# Side-chain swaps in a minibinder against an ASCH domain-containing protein

The target was an ASCH domain-containing protein from Enterobacterales.

Target sequence: MDSEIALFWLKIVQQHPELEGRIYHAEHFGTPGDLAQQLSELIVSGEKYATCGALDEYWHEGMTIPTAGYLTIVLDGHEKPVAAIETTQISLRRFRDVDAIFAAAEGEGDKSLAYWRQAHQAFFETSQLAIGKTFSEDMWLVCEHFRVLGVAETTTAPI

Starting binder sequence: RDADTELGYPASEVEAARKDPNAREVTLEEMLEEGGFSESQKKALREVFAQNPNLFIYVKESDAQ

In silico complex, binder last:
Amino acid sequence: MDSEIALFWLKIVQQHPELEGRIYHAEHFGTPGDLAQQLSELIVSGEKYATCGALDEYWHEGMTIPTAGYLTIVLDGHEKPVAAIETTQISLRRFRDVDAIFAAAEGEGDKSLAYWRQAHQAFFETSQLAIGKTFSEDMWLVCEHFRVLGVAETTTAPI
Amino acid sequence: RDADTELGYPASEVEAARKDPNAREVTLEEMLEEGGFSESQKKALREVFAQNPNLFIYVKESDAQ
Repeated sequence: MDSEIALFWLKIVQQHPELEGRIYHAEHFGTPGDLAQQLSELIVSGEKYATCGALDEYWHEGMTIPTAGYLTIVLDGHEKPVAAIETTQISLRRFRDVDAIFAAAEGEGDKSLAYWRQAHQAFFETSQLAIGKTFSEDMWLVCEHFRVLGVAETTTAPI
Repeated sequence: RDADTELGYPASEVEAARKDPNAREVTLEEMLEEGGFSESQKKALREVFAQNPNLFIYVKESDAQ
């Protein structure tokens, strides 16, 4: 695992020499398995260039809110590196304040705000319950925009 | 053709979101005044803002009554 991720990073640095020596983090988006696979495919296709998480879940998990410049190697549903991304913008918004532009940037489903609200309410109802909280439209979200630095080479990748 | 638009950062989408006429940026202190944060949470947020000079807080104007 570590060597495969490191080899992928070396290819990214060949395309982006200014990143040599930078610290990166390998992770998947969403829950492990099918969702992580689907979200990684959206990133690879360029349909997904934003993501969000709940502020209180960041705190409950002891997670650091990312900064602009944060580098991520995206793992698919099988823990394989498929893309490298750089966080470009961080914002805080309430769930109710997410608009159609941000929802489209997350790239899920038909990219509509209605789909985004439905899917993310379902997701956060579960994740909020896991930390002893209840979903609220007033909950604060940590929103990230990111750019794709490169994707894994494949001649058979779905488009 | 513009190669950076194929795999690069779509700056126009981020810029458009920031310019939403139904939304405004609020300061960290305005966010904290709404309540619901412990003192340790307020300290953590102040540290996050210090580390992220381009971070903004986004509120919809029509909903902010």

All structures and outcomes here were computed, and none was measured.

## Trial 1

The binder received Tyr9→His, Arg18→His and Asp20→Leu. Tyr9 had touched target Thr88 and Arg147, Arg18 had no steady partner, and Asp20 lay near target Asp99. The prediction was essentially unchanged, so the starting design remained the parent. His9 lost both contacts, while Leu20 rested against target Asp99. Relief of charge repulsion may have offset the lost packing.

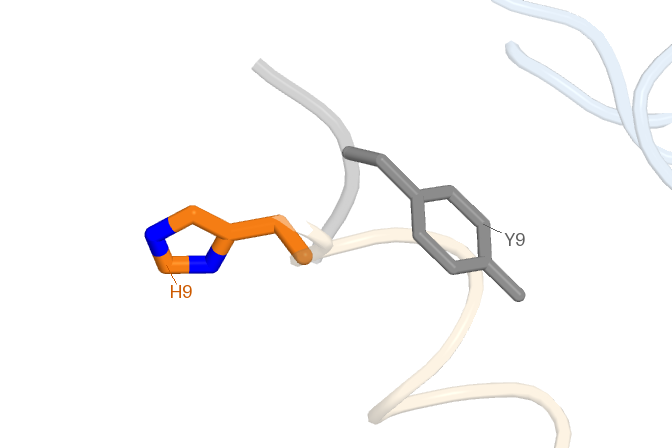
Tyr9→His, with the old side chain (gray) overlaid on the new (orange) and no target residue (blue in other close-ups) near enough to draw. Only one of the repeated predictions is pictured each time, with dashes for its possible hydrogen bonds; a bond that most other predictions lack is treated as absent in the text.

## Trial 2

Asp4→Pro, Ala44→Gln and Phe56→Tyr came next. Asp4 had no steady contact, Ala44 grazed target Trp59, and Phe56 lay against target Gln89 and Ser91. A predicted gain made this the parent. Gln44 hydrogen-bonded to target Trp59, and Tyr56 kept the ring's packing while bonding to target Arg93. Either bond may have helped, as might loop stiffening by Pro4.

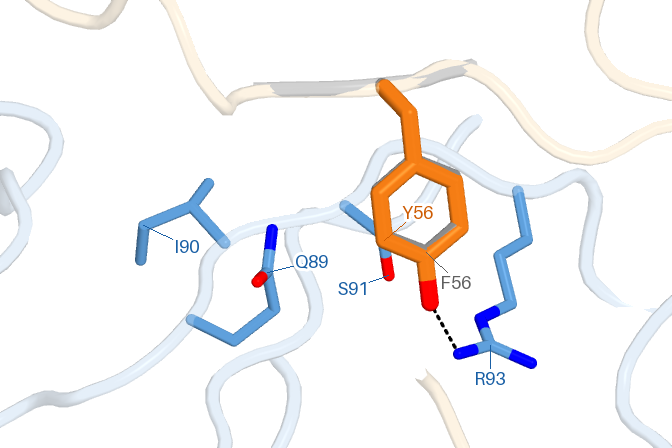
Phe56→Tyr beside target Gln89, Ser91 and Arg93.

## Trial 3

Leu7→His, Asp20→Gln and Phe37→Val altered loop residues that had neighbored target Val148, Asp99 and the Trp59/Trp140 pair, respectively. The set was computed to be unfavorable and was dropped. His7 met target Gly46 and Tyr49, and Gln20 met target Ile101, but Val37 only brushed target Trp59. Valine was probably too short to bridge the tryptophans.

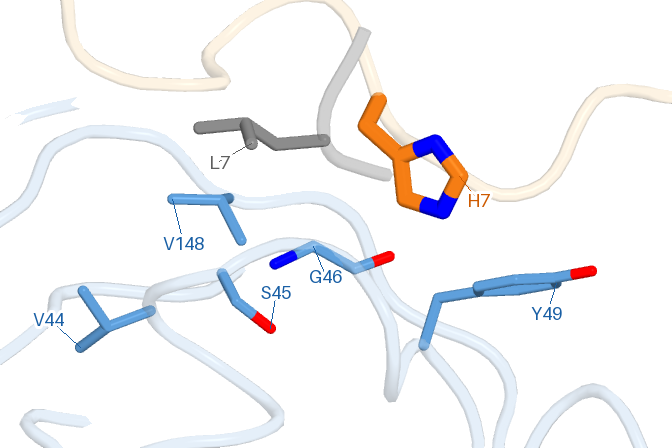
Leu7→His near target Gly46, Tyr49 and Val148.

## Trial 4

The swaps were Glu34→Gln, Asn52→His and Tyr56→Asp. On the target, Glu34 had formed a salt bridge with Arg94, Asn52 contacted Thr67 and Ala68, and the Tyr56 side chain engaged Gln89, Ser91 and Arg93. A predicted loss left the parent in place. The binder shifted, losing the salt bridge and its hydrogen bond to target Ala68. Asp56 kept only a backbone bond to target Leu92, suggesting that the missing ring contributed.

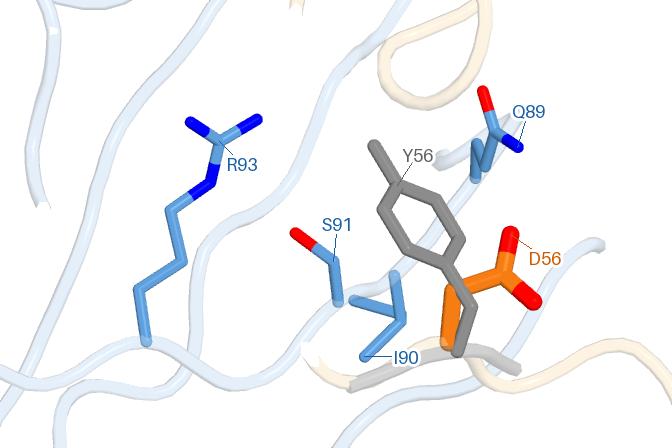
Tyr56→Asp beside target Gln89, Ser91 and Arg93.

## Trial 5

Leu55→Ile was paired with Ser62→Glu. Binder Leu55, in the second strand, had touched target Ile90 and Leu92, while Ser62 had no steady partner. The pair was computed to be favorable and was carried forward. In a shifted pose, Ile55 touched only target Ile90, Glu62 stayed free, and several other contacts disappeared. The contacts did not explain the gain.

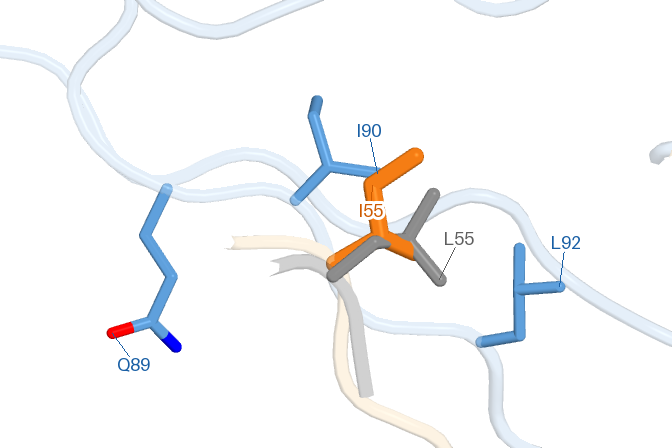
Binder Leu55→Ile with target Gln89, Ile90 and Leu92.

## Trial 6

This trial combined Asn52→Ser, Ile57→Val and Lys60→Arg. Asn52 had touched target Thr67, Ile57 target Leu92 and Trp140, and Lys60 target Asp97. The result was a predicted gain and a new parent. Ser52 retained target Thr67, Val57 retained only target Trp140, and Arg60 added a backbone hydrogen bond to target Asp97. As the binder moved, its Asn54 bonded to the backbone of target Thr88 and Ile90, so extended strand pairing may have contributed.

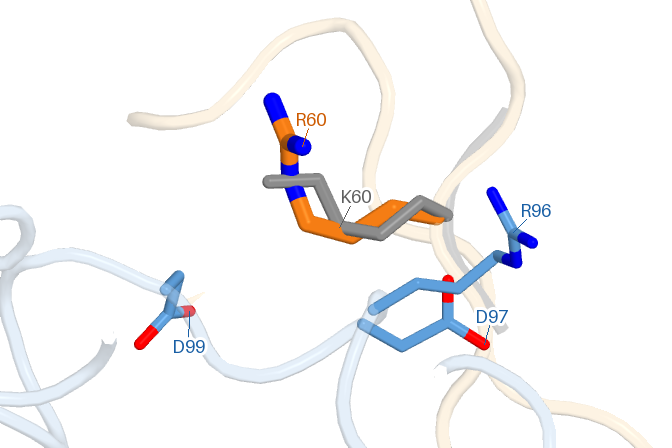
Lys60→Arg near target Arg96, Asp97 and Asp99.

## Trial 7

Gln41→Phe, Tyr56→Thr and Arg60→Met replaced side chains lying against target Trp59, Gln89 and Asp97, respectively. Computed to be unfavorable, they were not kept. Phe41 reached target Leu55, Trp59 and Met63, but binder Phe37, Gln44 and Leu45 lost their contacts with that tryptophan. Thr56 kept only backbone bonds, and Met60 lost its hydrogen bond. The new packing apparently could not compensate.

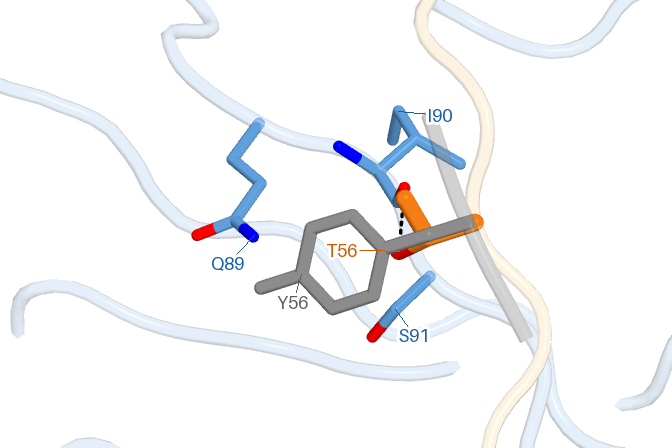
Tyr56→Thr beside target Gln89, Ile90 and Ser91.

## Trial 8

Ala16→Leu and Met31→Trp accompanied the reversion Ser52→Asn. Ala16 had grazed target Ile101, Met31 lay against target Leu92 and Trp140, and Ser52 touched target Thr67. The predicted loss was large, and the parent stood. Trp31 additionally reached target Leu55, but binder Glu34 lost its salt bridge and binder Phe37 left target Trp140. The bulky indole may have pushed its neighbors out of place.

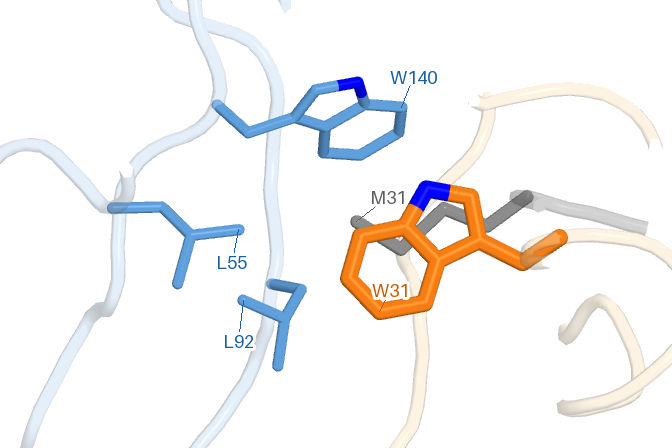
Met31→Trp among target Leu55, Leu92 and Trp140.

## Trial 9

Gln44→Glu, Phe49→Leu and Arg60→His changed residues that had contacted target Trp59, Leu92 and Asp97, respectively. They brought a predicted loss and were discarded. Glu44 still bonded to target Trp59 and Leu49 added target Ile90, but His60 merely brushed target Arg96. Losing the hold on acidic target Asp97 was one plausible cause, though the whole binder also moved.

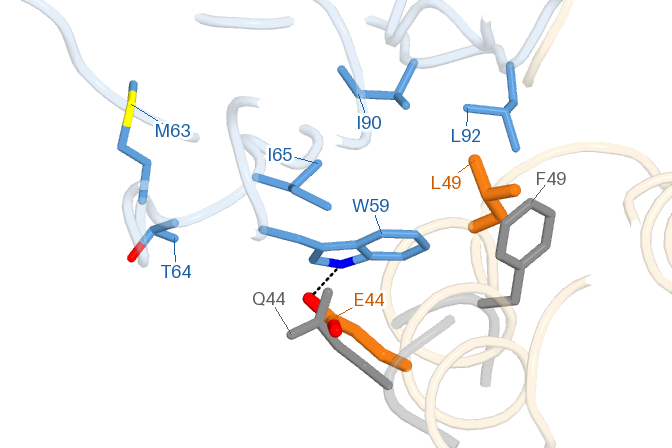
Gln44→Glu and Phe49→Leu with target Trp59, Ile65, Ile90 and Leu92.

## Trial 10

Phe37→Val was tried with Asn54→Leu. Phe37 had bridged target Trp59 and Trp140, and Asn54 had engaged target Thr88, Gln89 and Ile90. The pair was computed to be strongly unfavorable, and the parent was retained. The binder could not be placed reliably, so no new contacts could be read. Removing an aromatic anchor and a hydrogen-bonding side chain together may have been responsible.

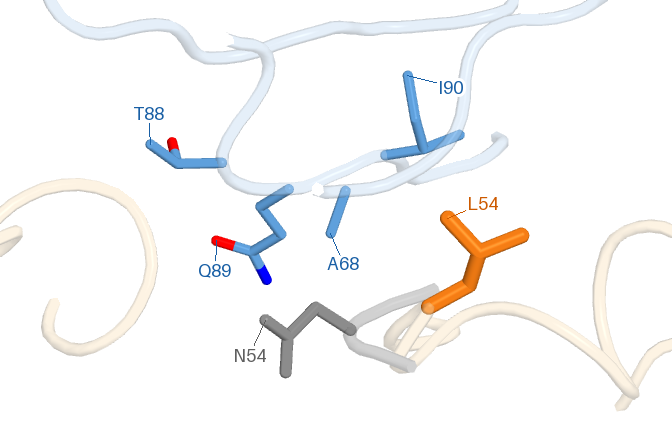
Asn54→Leu with target Ala68, Thr88, Gln89 and Ile90.

## Trial 11

Three aromatic residues changed: Phe37→Trp, Phe49→Ile and Tyr56→Phe. On the target, Phe37 had touched Trp59 and Trp140, Phe49 touched Leu92, and Tyr56 lay along Gln89, Ile90 and Leu92. A large predicted loss ruled the set out. Trp37 added target Leu55 and Ile49 added target Ile90, yet Phe56 lost all steady contact, including its backbone bonds. Disrupted strand pairing probably outweighed the extra packing.

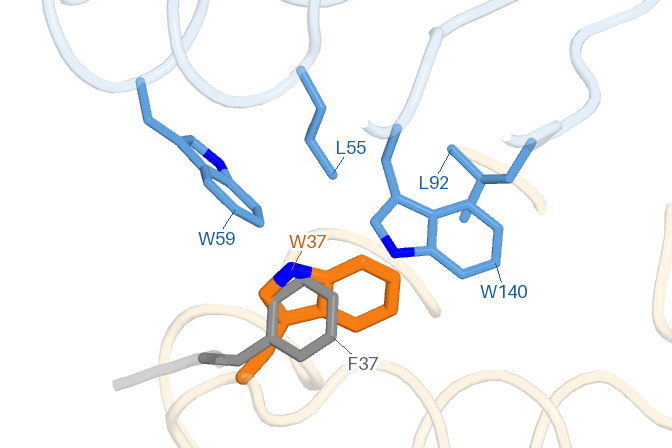
Phe37→Trp among target Leu55, Trp59, Leu92 and Trp140.

## Trial 12

Asn54→Lys and Tyr58→Phe were made together. Asn54 had bonded to target Thr88 and Ile90, while Tyr58 paired with target Leu92 and leaned on target Arg93. This design was computed to be much less favorable and was set aside. Lys54 found no steady partner, and Phe58 only skimmed target Asp97. Backbone bonds were lost at both positions, a likely cause that could not be assigned to either swap alone.

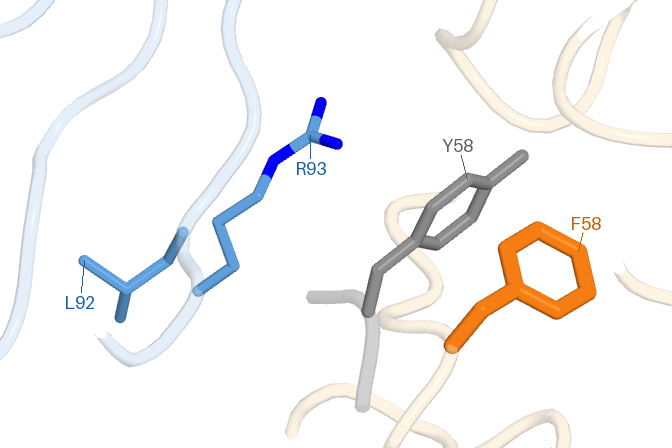
Tyr58→Phe beside target Leu92 and Arg93.

## Trial 13

Ala23→Met, Val48→Leu and Ile55→Phe each enlarged a side chain. Ala23 had lacked a steady partner, Val48 touched target Ile65, and Ile55 touched target Ile90. A predicted gain followed, and this became the parent. Met23 reached target Asp99, Leu48 added target Thr67, and Phe55 spanned target Thr67, Ile90 and Leu92. Fuller coverage of this largely nonpolar patch probably helped, although binder Phe49 left target Leu92.

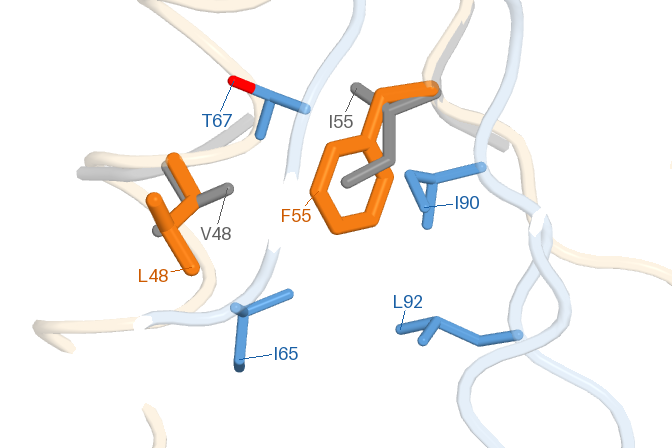
Ile55→Phe and Val48→Leu with target Ile65, Thr67, Ile90 and Leu92.

## Trial 14

The swaps were Tyr9→Glu, Ala11→Ser and Glu34→Gln. Of the old residues, only Glu34 had a steady contact in the parent, its salt bridge to target Arg94. The computed effect was roughly neutral, and the parent stayed. Gln34 hydrogen-bonded to the same arginine, suggesting that the charge was dispensable.

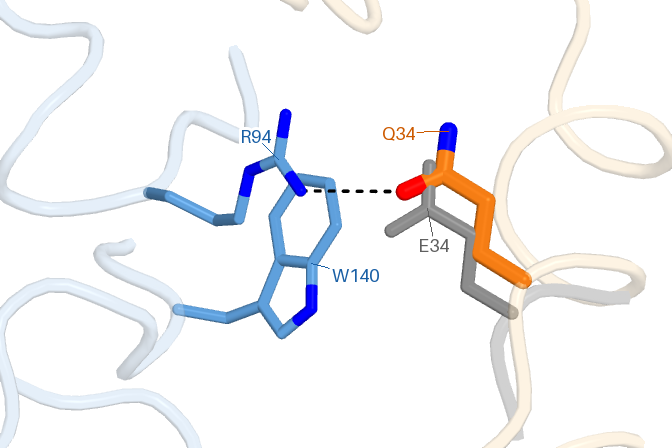
Glu34→Gln near target Arg94 and Trp140.

## Trial 15

Ala17→Gly, Glu34→Met and Pro53→Lys followed. Ala17 had grazed target Ile101, Glu34 paired with target Arg94, and Pro53 grazed target Ala68. Little change was predicted, so the swaps were not adopted. Gly17 made no steady contact and Lys53 remained marginal. Met34 lay against target Arg94 and Trp140, packing that may have substituted for the salt bridge.

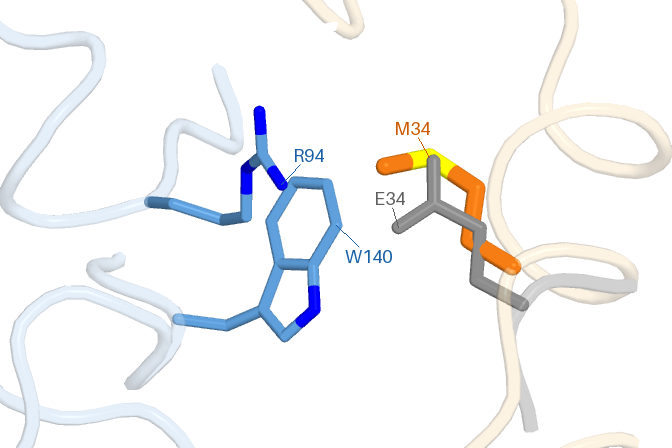
Glu34→Met near target Arg94 and Trp140.

## Trial 16

Glu13→His and Met31→Gln changed two helical residues. Glu13 had touched target Tyr49, and Met31 target Leu92 and Trp140. The outcome was a large predicted loss, and the parent was kept. His13 preserved its contact, whereas Gln31 lost target Leu92 and binder Glu34 lost its salt bridge. A polar amide was probably ill suited to this hydrophobic site.

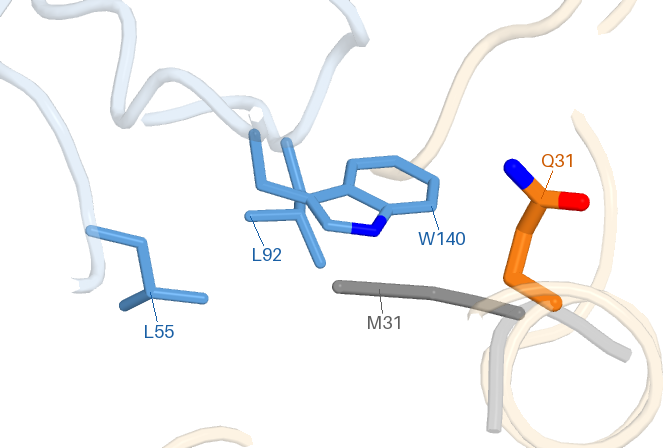
Met31→Gln among target Leu55, Leu92 and Trp140.

## Final design and predicted preferences

The best design came from trial 13 and represented a large predicted gain over the start, with a confidently modelled interface. It carried Asp4→Pro, Ala23→Met, Ala44→Gln, Val48→Leu, Asn52→Ser, Leu55→Phe, Phe56→Tyr, Ile57→Val and Lys60→Arg.

Final binder sequence: RDAPTELGYPASEVEAARKDPNMREVTLEEMLEEGGFSESQKKQLRELFAQSPNFYVYVREEDAQ

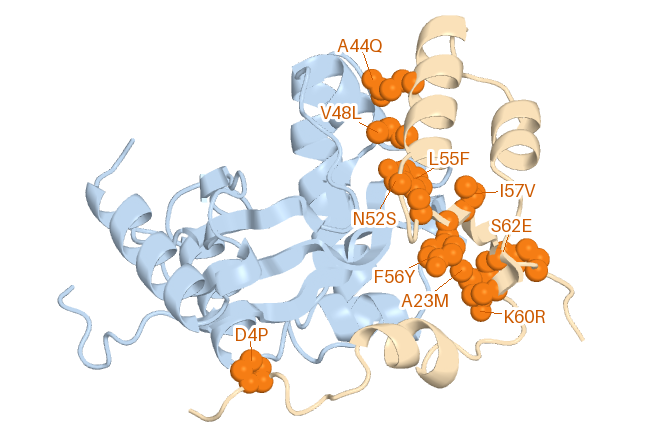
The final complex, with the target pale blue, the binder pale orange and side chains that differ from the start as orange spheres.

Because swaps always came in groups, preferences at single positions remained inferences. The predictions favored backbone pairing of binder residues 54–58 with target residues 88–92, supported by the binder's Asn54 amide and its Tyr56 and Tyr58 rings. They also favored binder Arg60 at target Asp97 and a hydrogen-bonding side chain at binder position 44, facing target Trp59.

Beside the paired strands, the predictions favored well-fitted hydrophobic side chains: Met31 against target Leu92 and Trp140, Phe37 between target Trp59 and Trp140, and Leu48 and Phe55 over target Ile65, Thr67, Ile90 and Leu92. Binder position 34 tolerated uncharged replacements. The predictions argued against a polar or oversized residue at binder position 31, a smaller or larger one at 37, short polar residues at 56, and extra packing gained at the expense of strand pairing.